The target was a DUF3244 domain-containing protein from Bacteroidales, possibly a single domain of it. Its site lay mostly on β-strands, a threonine-rich surface with both acidic and hydrophobic patches.

Target sequence: MKKNKGERPRMPAMITVDCWYGNGELSIEFRDPEGECDITVTDTATGFTVTDTFDSTLPYTIYIGTPQSATITLSTEEGNTYYGEIH

Starting antibody Fv: VH: EVQLVESGGDLVKPGGSLKLSCAASGFTFSKHVMSWVRQTPDKRLEWVATILPGGDPTYYPDTVKGRFTISRDNAKNTLYLQMSSLKSEDTAMYYCTRTRQVGENFIQAIDYWGQGTSVTVSS VL: NIMMTQSPSSLAVSAGEKVTMNCKSSQSLYFRLFKRNYLAWYQQKPGQSPKLLIYWGSTRYSGVPDRFTGSGSGTDFTLTISSVQTEDLAVYYCHQNKKSPGYTFGGGTKLEIK

This is the structural model for those sequences.
């Protein structure tokens, strides 16, 4: 199985949000916190979506297993939306 | 017609093990997220385990993590819950459930519940 | 972990009366991306499994009579039965699914018909 480890798919148009995927875990850190953040991770083959909300002042980690591909969407209390992909 | 039929509930002693089954019909089982939810004697509802269509990932609350294992056999349209190191607080009616979480307009609610199977953990 | 609190724990009314029951969450259930509250209501009649009644806070599931209305937003939600029928005798549960998996239920409200 081949997924990025410690090196990420880049979040589009983002320099303030770092994202890493490895060993079934997705990690997210905001360089400049934006309050409460809603996250979705969608397996693009099945459409299954995991949802959560976290405090953007803290590092965040969520187990997503090993999808062939997935999309990541973040939506913050400040009103920003961020997108990423895992291949 | 969607049907979820649980079986395997029994009376067991603390520390014992039990495997529950859920036979599914009336929908494409292999495309759905499945979960176990239990109802304790005081009538509270508690999420127990979730499994994705492909069998991975699986998710558990801390109360059962390491003791319970959810699994599925998509060829047999069957969901399982392997329970071990059972405690008196695991006494409950165990429901097989289907969650609608697929697509842009996913509901993320339990749209079908089985009839339940009763597990009693008592010395 | 999102805590769900329901009130009252039980109530009794005569058939035809209006009933209101409440559900409060420890965190907002509004999901910004989809602009919806991820709160559901379930009805469990005596001796039966729960059945889905309301999802997205206020949307009736297929086949649910118009007398059942879900309302509220964020952390405070209400289920209203505008004219209670005898078959509405049940325990009603609210359920958050904003954190999913990891969803939680309220303790239930038992509705009795005098």
């Amino acid at each position: 199985m081949k997924k990025n480890k410690g090196e990420r798919p880049r979040m589009p148009a983002m320099i303030t949000v770092d994202c890493w995927y490895g060993n079934g875990e997705l990690s997210i850190e905001f360089r400049d916190p934006e309050g409460e953040c809603d996250i979705t991770v969608t397996d693009t083959a099945t459409g299954f979506t995991v949802t959560d909300t976290f405090d953007s002042t803290l590092p965040y980690t969520i187990y997503i297993g090993t999808p062939q591909s997935a999309t990541i969407t973040l939506s913050t209390e400040e009103g920003n939306t961020y997108y990423g992909e895992i291949h | 017609e969607v049907q979820l039929v649980e079986s395997g509930g029994d009376l067991v002693k603390p520390g014992g093990s039990l495997k529950l089954s859920c036979a599914a019909s009336g929908f494409t089982f292999s495309k759905h997220v499945m979960s176990w939810v239990r109802q304790t004697p005081d009538k509270r509802l508690e999420w127990v385990a979730t499994i994705l269509p492909g069998g991975d990932p699986t998710y558990y609350p801390d109360t059962v993590k390491g003791r319970f294992t959810i699994s599925r056999d998509n060829a047999k349209n069957t969901l399982y819950l392997q329970m071990s190191s059972l405690k008196s607080e695991d006494t409950a009616m165990y429901y097989c459930t289907r969650t609608r979480q697929v697509g842009e307009n996913f509901i993320q609610a339990i749209d079908y519940w089985g009839q339940g199977t009763s597990v009693t953990v008592s010395s | 972990n999102i805590m769900m609190t329901q009130s009252p724990s039980s109530l009794a009314v005569s058939a035809g009366e209006k009933v209101t029951m409440n559900c409060k969450s420890s965190q907002s259930l509004y999901f910004r991306l989809f602009k919806r509250n991820y709160l559901a209501w379930y009805q469990q009649k005596p001796g039966q499994s729960p059945k889905l009644l309301i999802y997205w806070g206020s949307t009736r599931y297929s086949g649910v009579p118009d007398r059942f209305t879900g309302s509220g937003s964020g952390t405070d939600f209400t289920l209203t039965i505008s004219s209670v029928q005898t078959e509405d005798l049940a325990v009603y549960y609210c359920h958050q699914n904003k954190k999913s998996p990891g969803y939680t239920f309220g303790g239930g409200t038992k509705l009795e018909i005098k």

Every structure and outcome described here came from computational prediction, and none was measured. Numbering is sequential along each chain shown, rather than following an antibody scheme. Antibody residues are marked heavy or light, and unmarked residues belong to the target.

In the starting model, the heavy chain covered F48 and the stretch around Y63. CDR-L1 lay over D38 and T40, while CDR-L3 followed the strand from V50 to T53. Each candidate was made from the best design so far.

The first candidate combined heavy Q108E with light K98P. The glutamine had hydrogen-bonded to T51, while the lysine had formed a salt bridge with D38, a hydrogen bond to T53 and a backbone hydrogen bond to T51. The pair underperformed the start badly in silico, and no reliable binding pose emerged. Proline lacks both lysine's charge and a backbone NH, and glutamate adds negative charge near an acidic surface, so either could have been responsible.

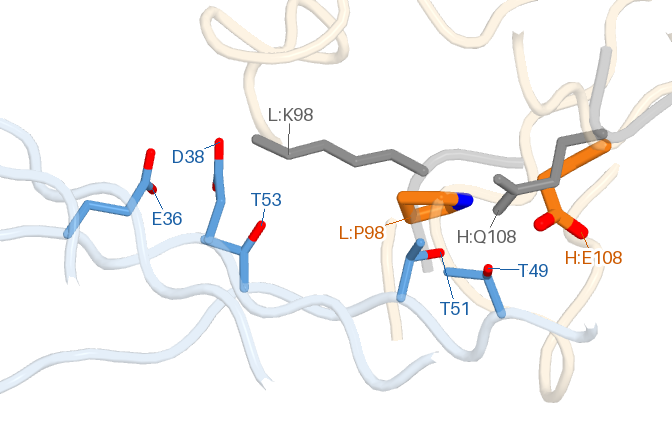
Light K98P and heavy Q108E are overlaid on the earlier pose near E36, D38, T49, T51 and T53, with old side chains gray, new ones orange and target residues blue. Dashes in these pictures mark polar contacts in a single prediction; the description keeps to bonds found in a majority of the models.

Next came light R32L and light P101R. The CDR-L1 arginine had formed salt bridges with E36 and D38 and rested against S75, T76 and E77, whereas the CDR-L3 proline had touched only V50. In silico, this candidate far outperformed the start and became the best design so far. Light L32 lost the salt bridges but kept S75 and a backbone hydrogen bond to D38. Light R101 paired with D52, hydrogen-bonded to Y60 and the T61 backbone, and lay against I62. That network probably outweighed the losses, although heavy-chain contacts also shifted.

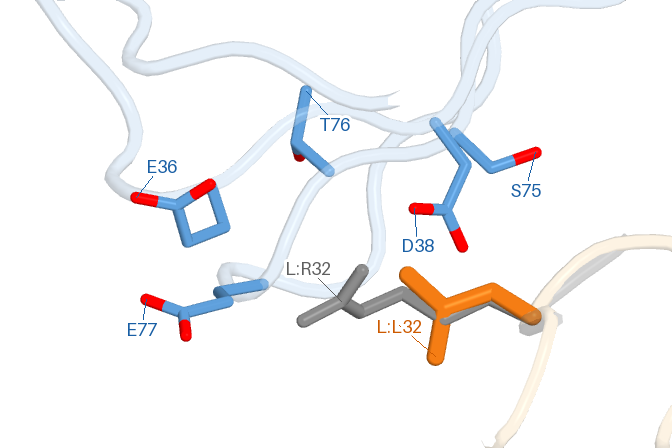
Light R32L is shown with E36, D38, S75, T76 and E77.

Light F34R, tried alone, replaced a CDR-L1 ring that had rested on T40. It underperformed by a wide margin in silico. The arginine only grazed T40, T42 and T49, and neighboring light F31 and light L33 also lost T40. The phenylalanine seemed to support a small hydrophobic cluster around that threonine, a role poorly suited to a flexible, charged side chain.

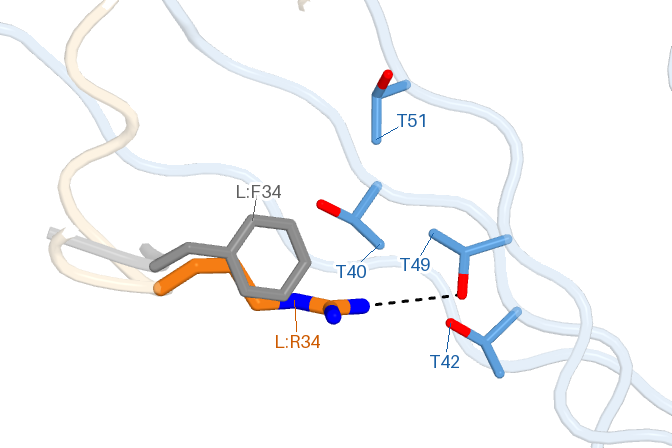
Light F34R is shown with T40, T42, T49 and T51.

Heavy F106I was then paired with the reversion light L32R. The CDR-H3 phenylalanine had covered T49 and T51, and the leucine side chain had touched S75. This candidate outperformed the best design so far in silico, and both mutations were kept. Heavy I106 retained T49, while light R32 recovered its salt bridges with E36 and D38. Light L33 gained contacts with D38, I39 and S75, though light R101 lost its bond to Y60. Restored charge pairing was a plausible cause, but the mutations were not separated.

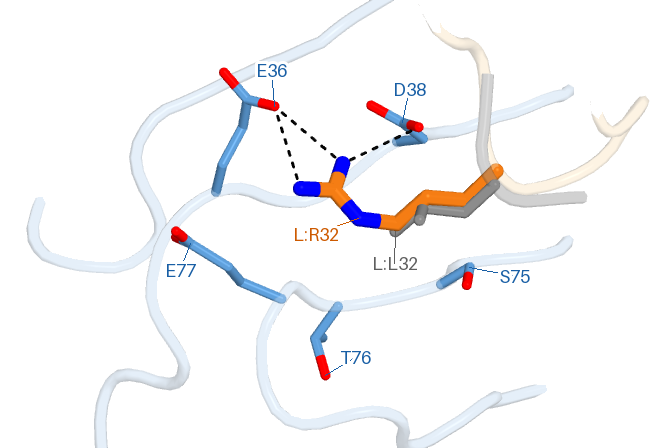
Light L32R appears beside E36, D38, S75, T76 and E77.

Another candidate carried heavy P57M and light F31S. The CDR-H2 proline had sat against Y63 and I64, and the CDR-L1 phenylalanine against D38, T40 and T51. It underperformed severely in silico, and the antibody could not be placed with confidence. Losing a broad aromatic surface, loosening a proline-stiffened loop, or both might explain this.

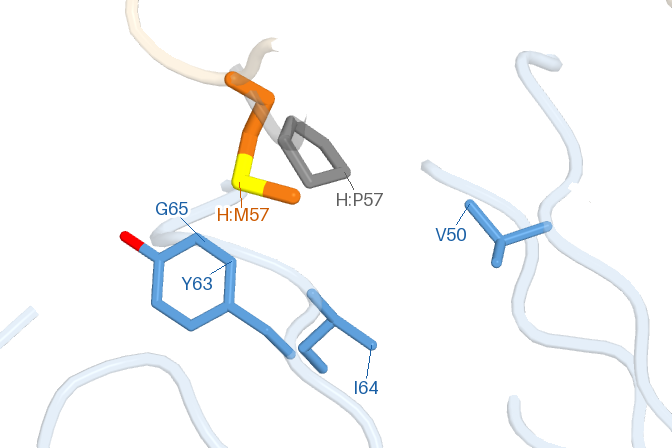
Heavy P57M is shown with V50, Y63, I64 and G65.

Heavy K31N, heavy P57N and light R101T were tested together. The CDR-H1 lysine had only brushed F48, the proline had contacted Y63 and I64, and the arginine had engaged D52, T61 and I62. The combination underperformed in silico. Heavy N31 remained peripheral, and heavy N57 kept Y63 while hydrogen-bonding to the I64 backbone, but heavy D56 lost its hold on Y63. Light T101 scarcely reached the target, suggesting that threonine was too short to replace the arginine.

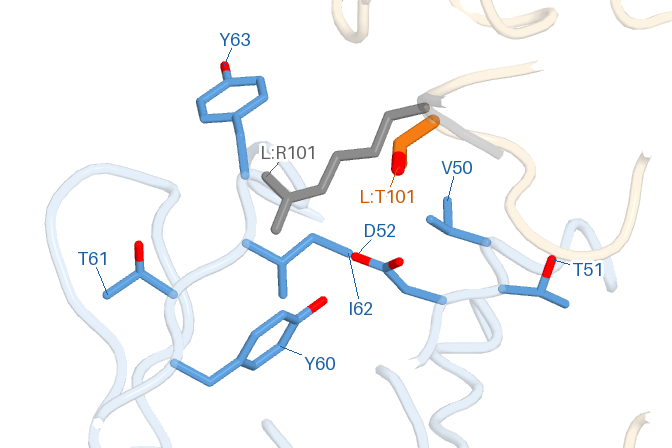
Light R101T appears with V50, T51, D52, Y60, T61, I62 and Y63.

The following candidate joined heavy S30T, at a CDR-H1 position without steady target contact, to light R32S, at the arginine bridging E36 and D38. In silico it greatly underperformed, yielding no trustworthy pose. Suspicion fell mainly on the new serine, which offered neither arginine's charge nor leucine's bulk, although the heavy mutation could not be cleared.

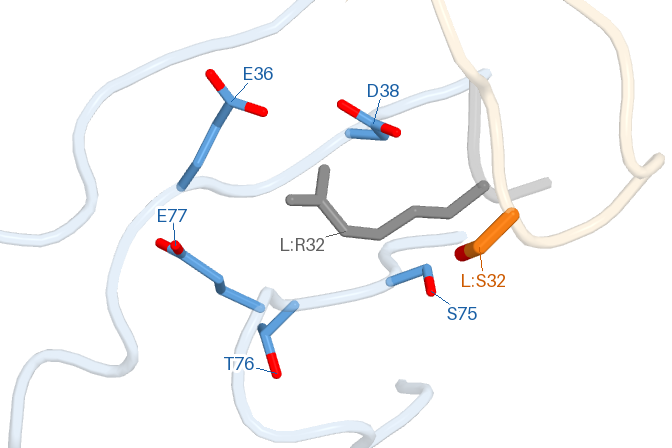
Light R32S is overlaid on the earlier pose beside E36, D38, S75, T76 and E77.

Heavy Y59E and light K99R came next. The CDR-H2 tyrosine had touched V50 and hydrogen-bonded to the Y63 backbone, and the CDR-L3 lysine had formed a salt bridge with D52. Together they underperformed in silico. Heavy E59 made no lasting contact. Light R99 kept the salt bridge and added T53, but light R101 lost its own bridge to D52, and light S100 lost contact with V50 and a bond to T51. Either mutation might have unsettled CDR-L3.

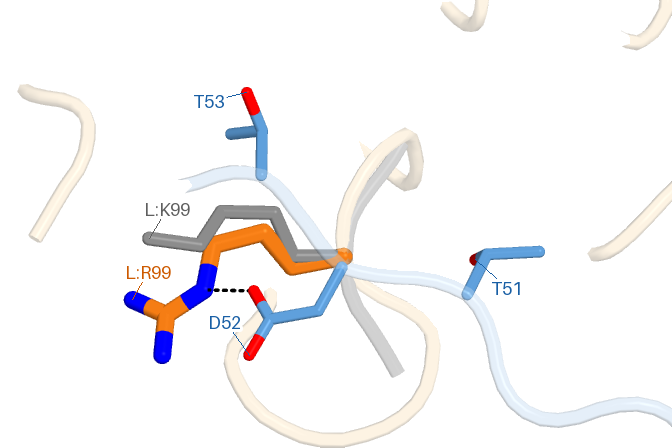
Light K99R is shown with T51, D52 and T53.

Light K99R was also tried by itself, again replacing the lysine paired with D52. It outperformed the best design so far in silico and was carried forward. The arginine preserved the salt bridge and reached T53, probably helped by its longer, flat-ended side chain. This pointed to heavy Y59E as the liability in the previous pair, and showed how one mutation can mask another's benefit.

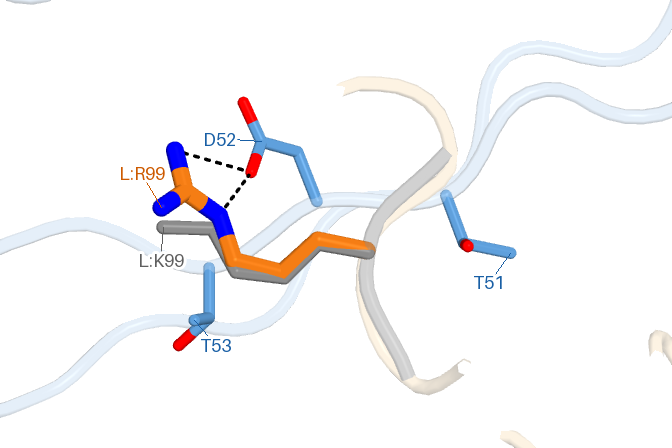
The single mutation light K99R appears beside T51, D52 and T53.

Heavy P57I was combined with the reversion light R99K, changing the proline on Y63 and I64 and the arginine on D52 and T53. The result underperformed in silico. Heavy I57 kept the proline's partners and added G65, but heavy D56 lost Y63 and heavy L52 lost V50. Light K99 gave up T53. Because the reversion alone could account for the decline, the isoleucine's effect remained uncertain.

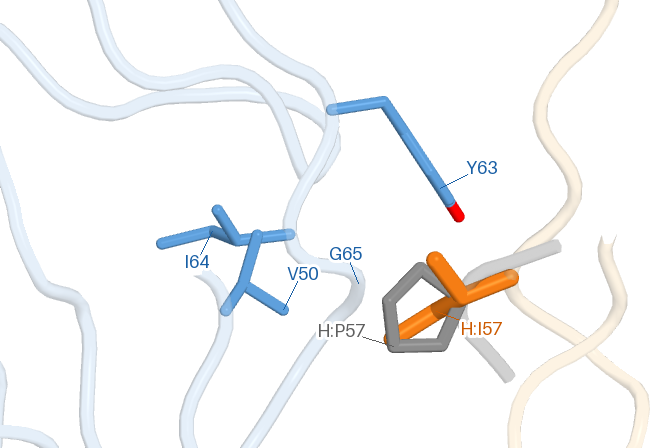
Heavy P57I is shown with V50, Y63, I64 and G65.

Light F31L, light R32L and light R101H altered the ring over D38, T40 and T51, the arginine at E36 and D38, and the arginine at D52, T61 and I62. In silico, the trio underperformed. Light L31 lost T40, and light L32 touched only S75. Light H101 retained I62 but offered D52 a hydrogen bond in place of a salt bridge. Poorer charge pairing at both acidic patches was a likely contributor.

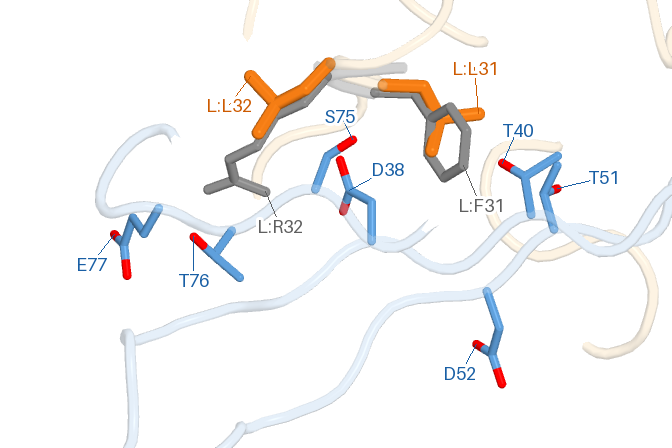
Light R32L and light F31L appear with D38, T40, T51, D52, S75, T76 and E77.

Within CDR-L3, light S100Q was paired with light R101L. The serine had touched V50 and hydrogen-bonded to T51 through both side chain and backbone, while the arginine had engaged D52, T61 and I62. This candidate underperformed in silico. Light Q100 kept the backbone pairing with T51 but lost V50. Light L101 still lay against D52 and I62 without any polar bonds, suggesting that filling this space was not enough.

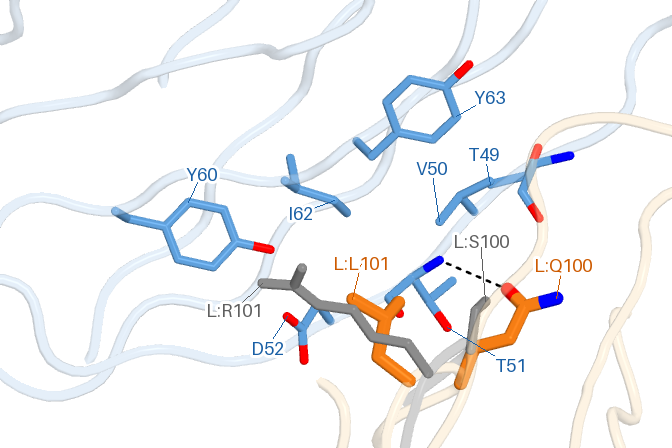
Light S100Q and light R101L are shown with T49, V50, T51, D52, Y60, I62 and Y63.

Heavy Q101Y and light F31Y introduced two tyrosines. The CDR-H3 glutamine had hydrogen-bonded to the T49 backbone, and the phenylalanine had covered D38, T40 and T51. The pair underperformed in silico. Heavy Y101 kept its bond and added F48, and light Y31 gained hydrogen bonds to T40 and the I39 backbone. However, light L33 lost D38, I39 and S75. The new bonds may not have repaid the cost of burying a hydroxyl and disturbing a neighbor.

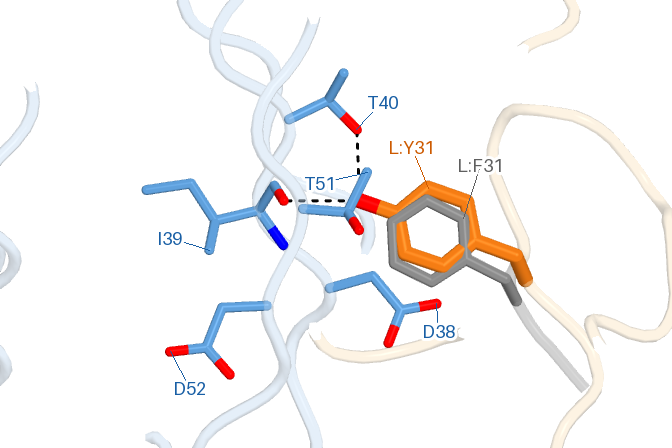
Light F31Y appears beside D38, I39, T40, T51 and D52.

A further candidate carried heavy K31T, heavy Y59W and light Y30D. Heavy K31 and light Y30 had only skimmed F48 and D38, respectively, whereas heavy Y59 had contacted V50 and the Y63 backbone. It underperformed sharply in silico, leaving no dependable pose to inspect. Tryptophan might have been too bulky, or the new aspartate might have been repelled by D38.

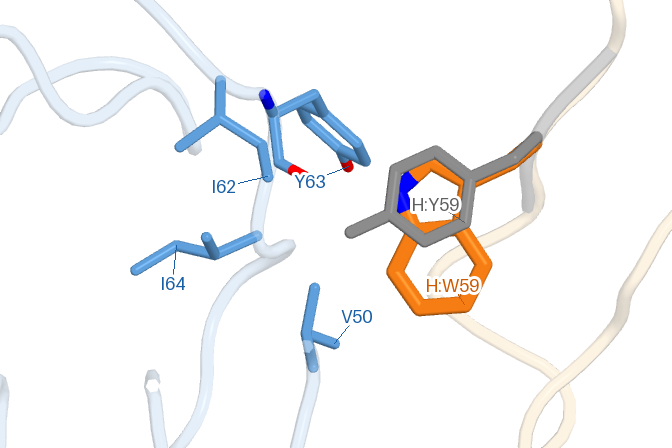
Heavy Y59W is overlaid on the earlier pose near V50, I62, Y63 and I64.

Heavy D56S was tested with light F31L. The CDR-H2 aspartate had leaned on Y63 and hydrogen-bonded to it, and the phenylalanine had spanned D38, T40 and T51. In silico, they underperformed the best design so far. Heavy S56 hardly reached Y63 or G65, and light L31 again lost T40. Both replacements appeared too small to maintain the original contacts.

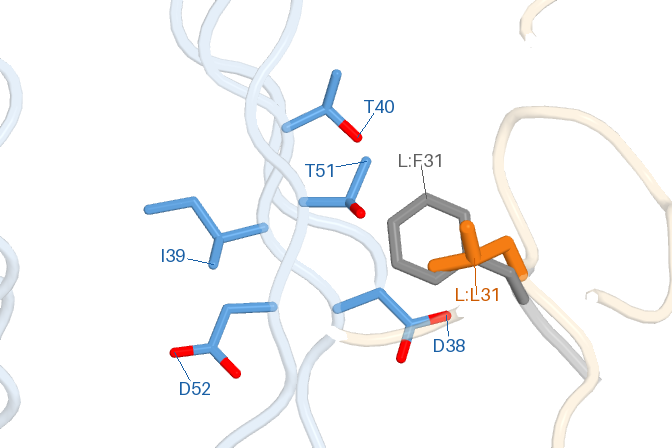
Light F31L is shown with D38, I39, T40, T51 and D52.

Light L33I, light Y38L and light S100I were introduced together. The CDR-L1 leucine had nestled among D38, I39, T40, T73 and S75, the tyrosine had made no steady contact, and the serine had engaged V50 and T51. This set outperformed the best design so far in silico, and all three were kept. Light I33 touched the same residues, and light L38 stayed off the target. Light I100 retained V50 and the backbone pairing with T51, so the serine hydroxyl seemed dispensable. Heavy Q101 and heavy I106 gained packing against F48 and T49, respectively, but the contacts singled out no cause.

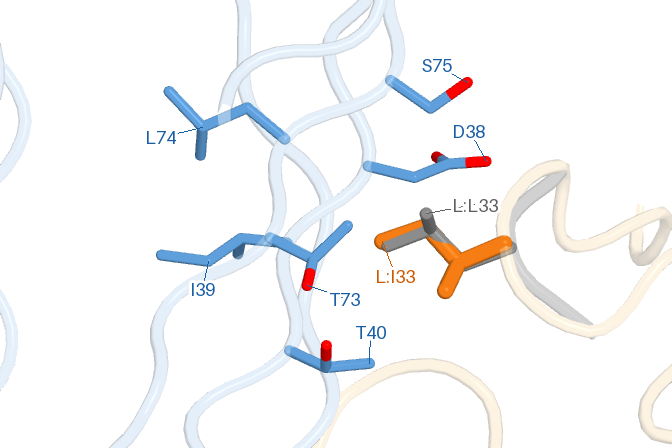
Light L33I appears among D38, I39, T40, T73, L74 and S75.

The reversion light I33L changed only the isoleucine lying against D38, I39, T40, T73 and S75. It underperformed in silico, so isoleucine stayed. Leucine touched the same residues, although heavy I106 lost T49. The local contacts did not explain the preference, but β-branched isoleucine may have fitted more snugly or steadied the loop.

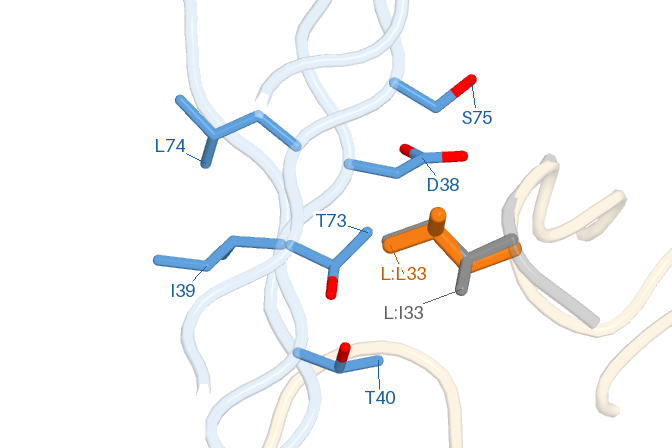
Light I33L appears among D38, I39, T40, T73, L74 and S75.

The best design overall therefore carried heavy F106I and light L33I, Y38L, K99R, S100I and P101R. It far outperformed the start in silico, and its interface was predicted with confidence.

Final sequence: VH: EVQLVESGGDLVKPGGSLKLSCAASGFTFSKHVMSWVRQTPDKRLEWVATILPGGDPTYYPDTVKGRFTISRDNAKNTLYLQMSSLKSEDTAMYYCTRTRQVGENIIQAIDYWGQGTSVTVSS VL: NIMMTQSPSSLAVSAGEKVTMNCKSSQSLYFRIFKRNLLAWYQQKPGQSPKLLIYWGSTRYSGVPDRFTGSGSGTDFTLTISSVQTEDLAVYYCHQNKRIRGYTFGGGTKLEIK

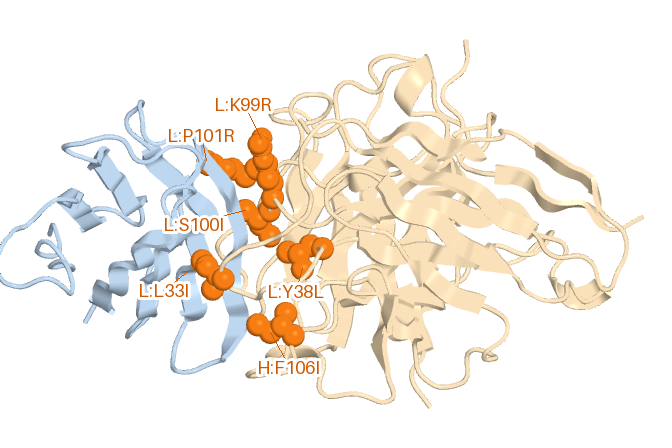
The whole final complex shows the target in pale blue and the antibody in pale orange, with side chains that differ from the start as orange spheres.

Taken together, the predictions favored long, positively charged side chains facing the target's acidic patches. In the final model, light R32 and light K98 paired with E36 and D38, while light R101 paired with D52 and reached Y60, T61 and I62. Arginine was also preferred to lysine at light position 99, although it ultimately retained only its contact with T53.

Around T40, the predictions favored a hydrophobic cluster of light F31, light I33 and light F34. Light I100 covered V50 and paired its backbone with T51. The heavy chain completed the interface, with heavy D56, heavy P57 and heavy Y59 around Y63, and heavy Q101, heavy I106 and heavy Q108 along F48 to T51.

The clearest changes to avoid were arginine at light position 34, glutamate at heavy position 59, and a return to leucine at light position 33 or lysine at light position 99. Less certainly, because the mutations came in groups, the predictions also disfavored replacing light F31 or heavy P57, adding acidic residues near the site, and removing the positive charges that met E36, D38 and D52.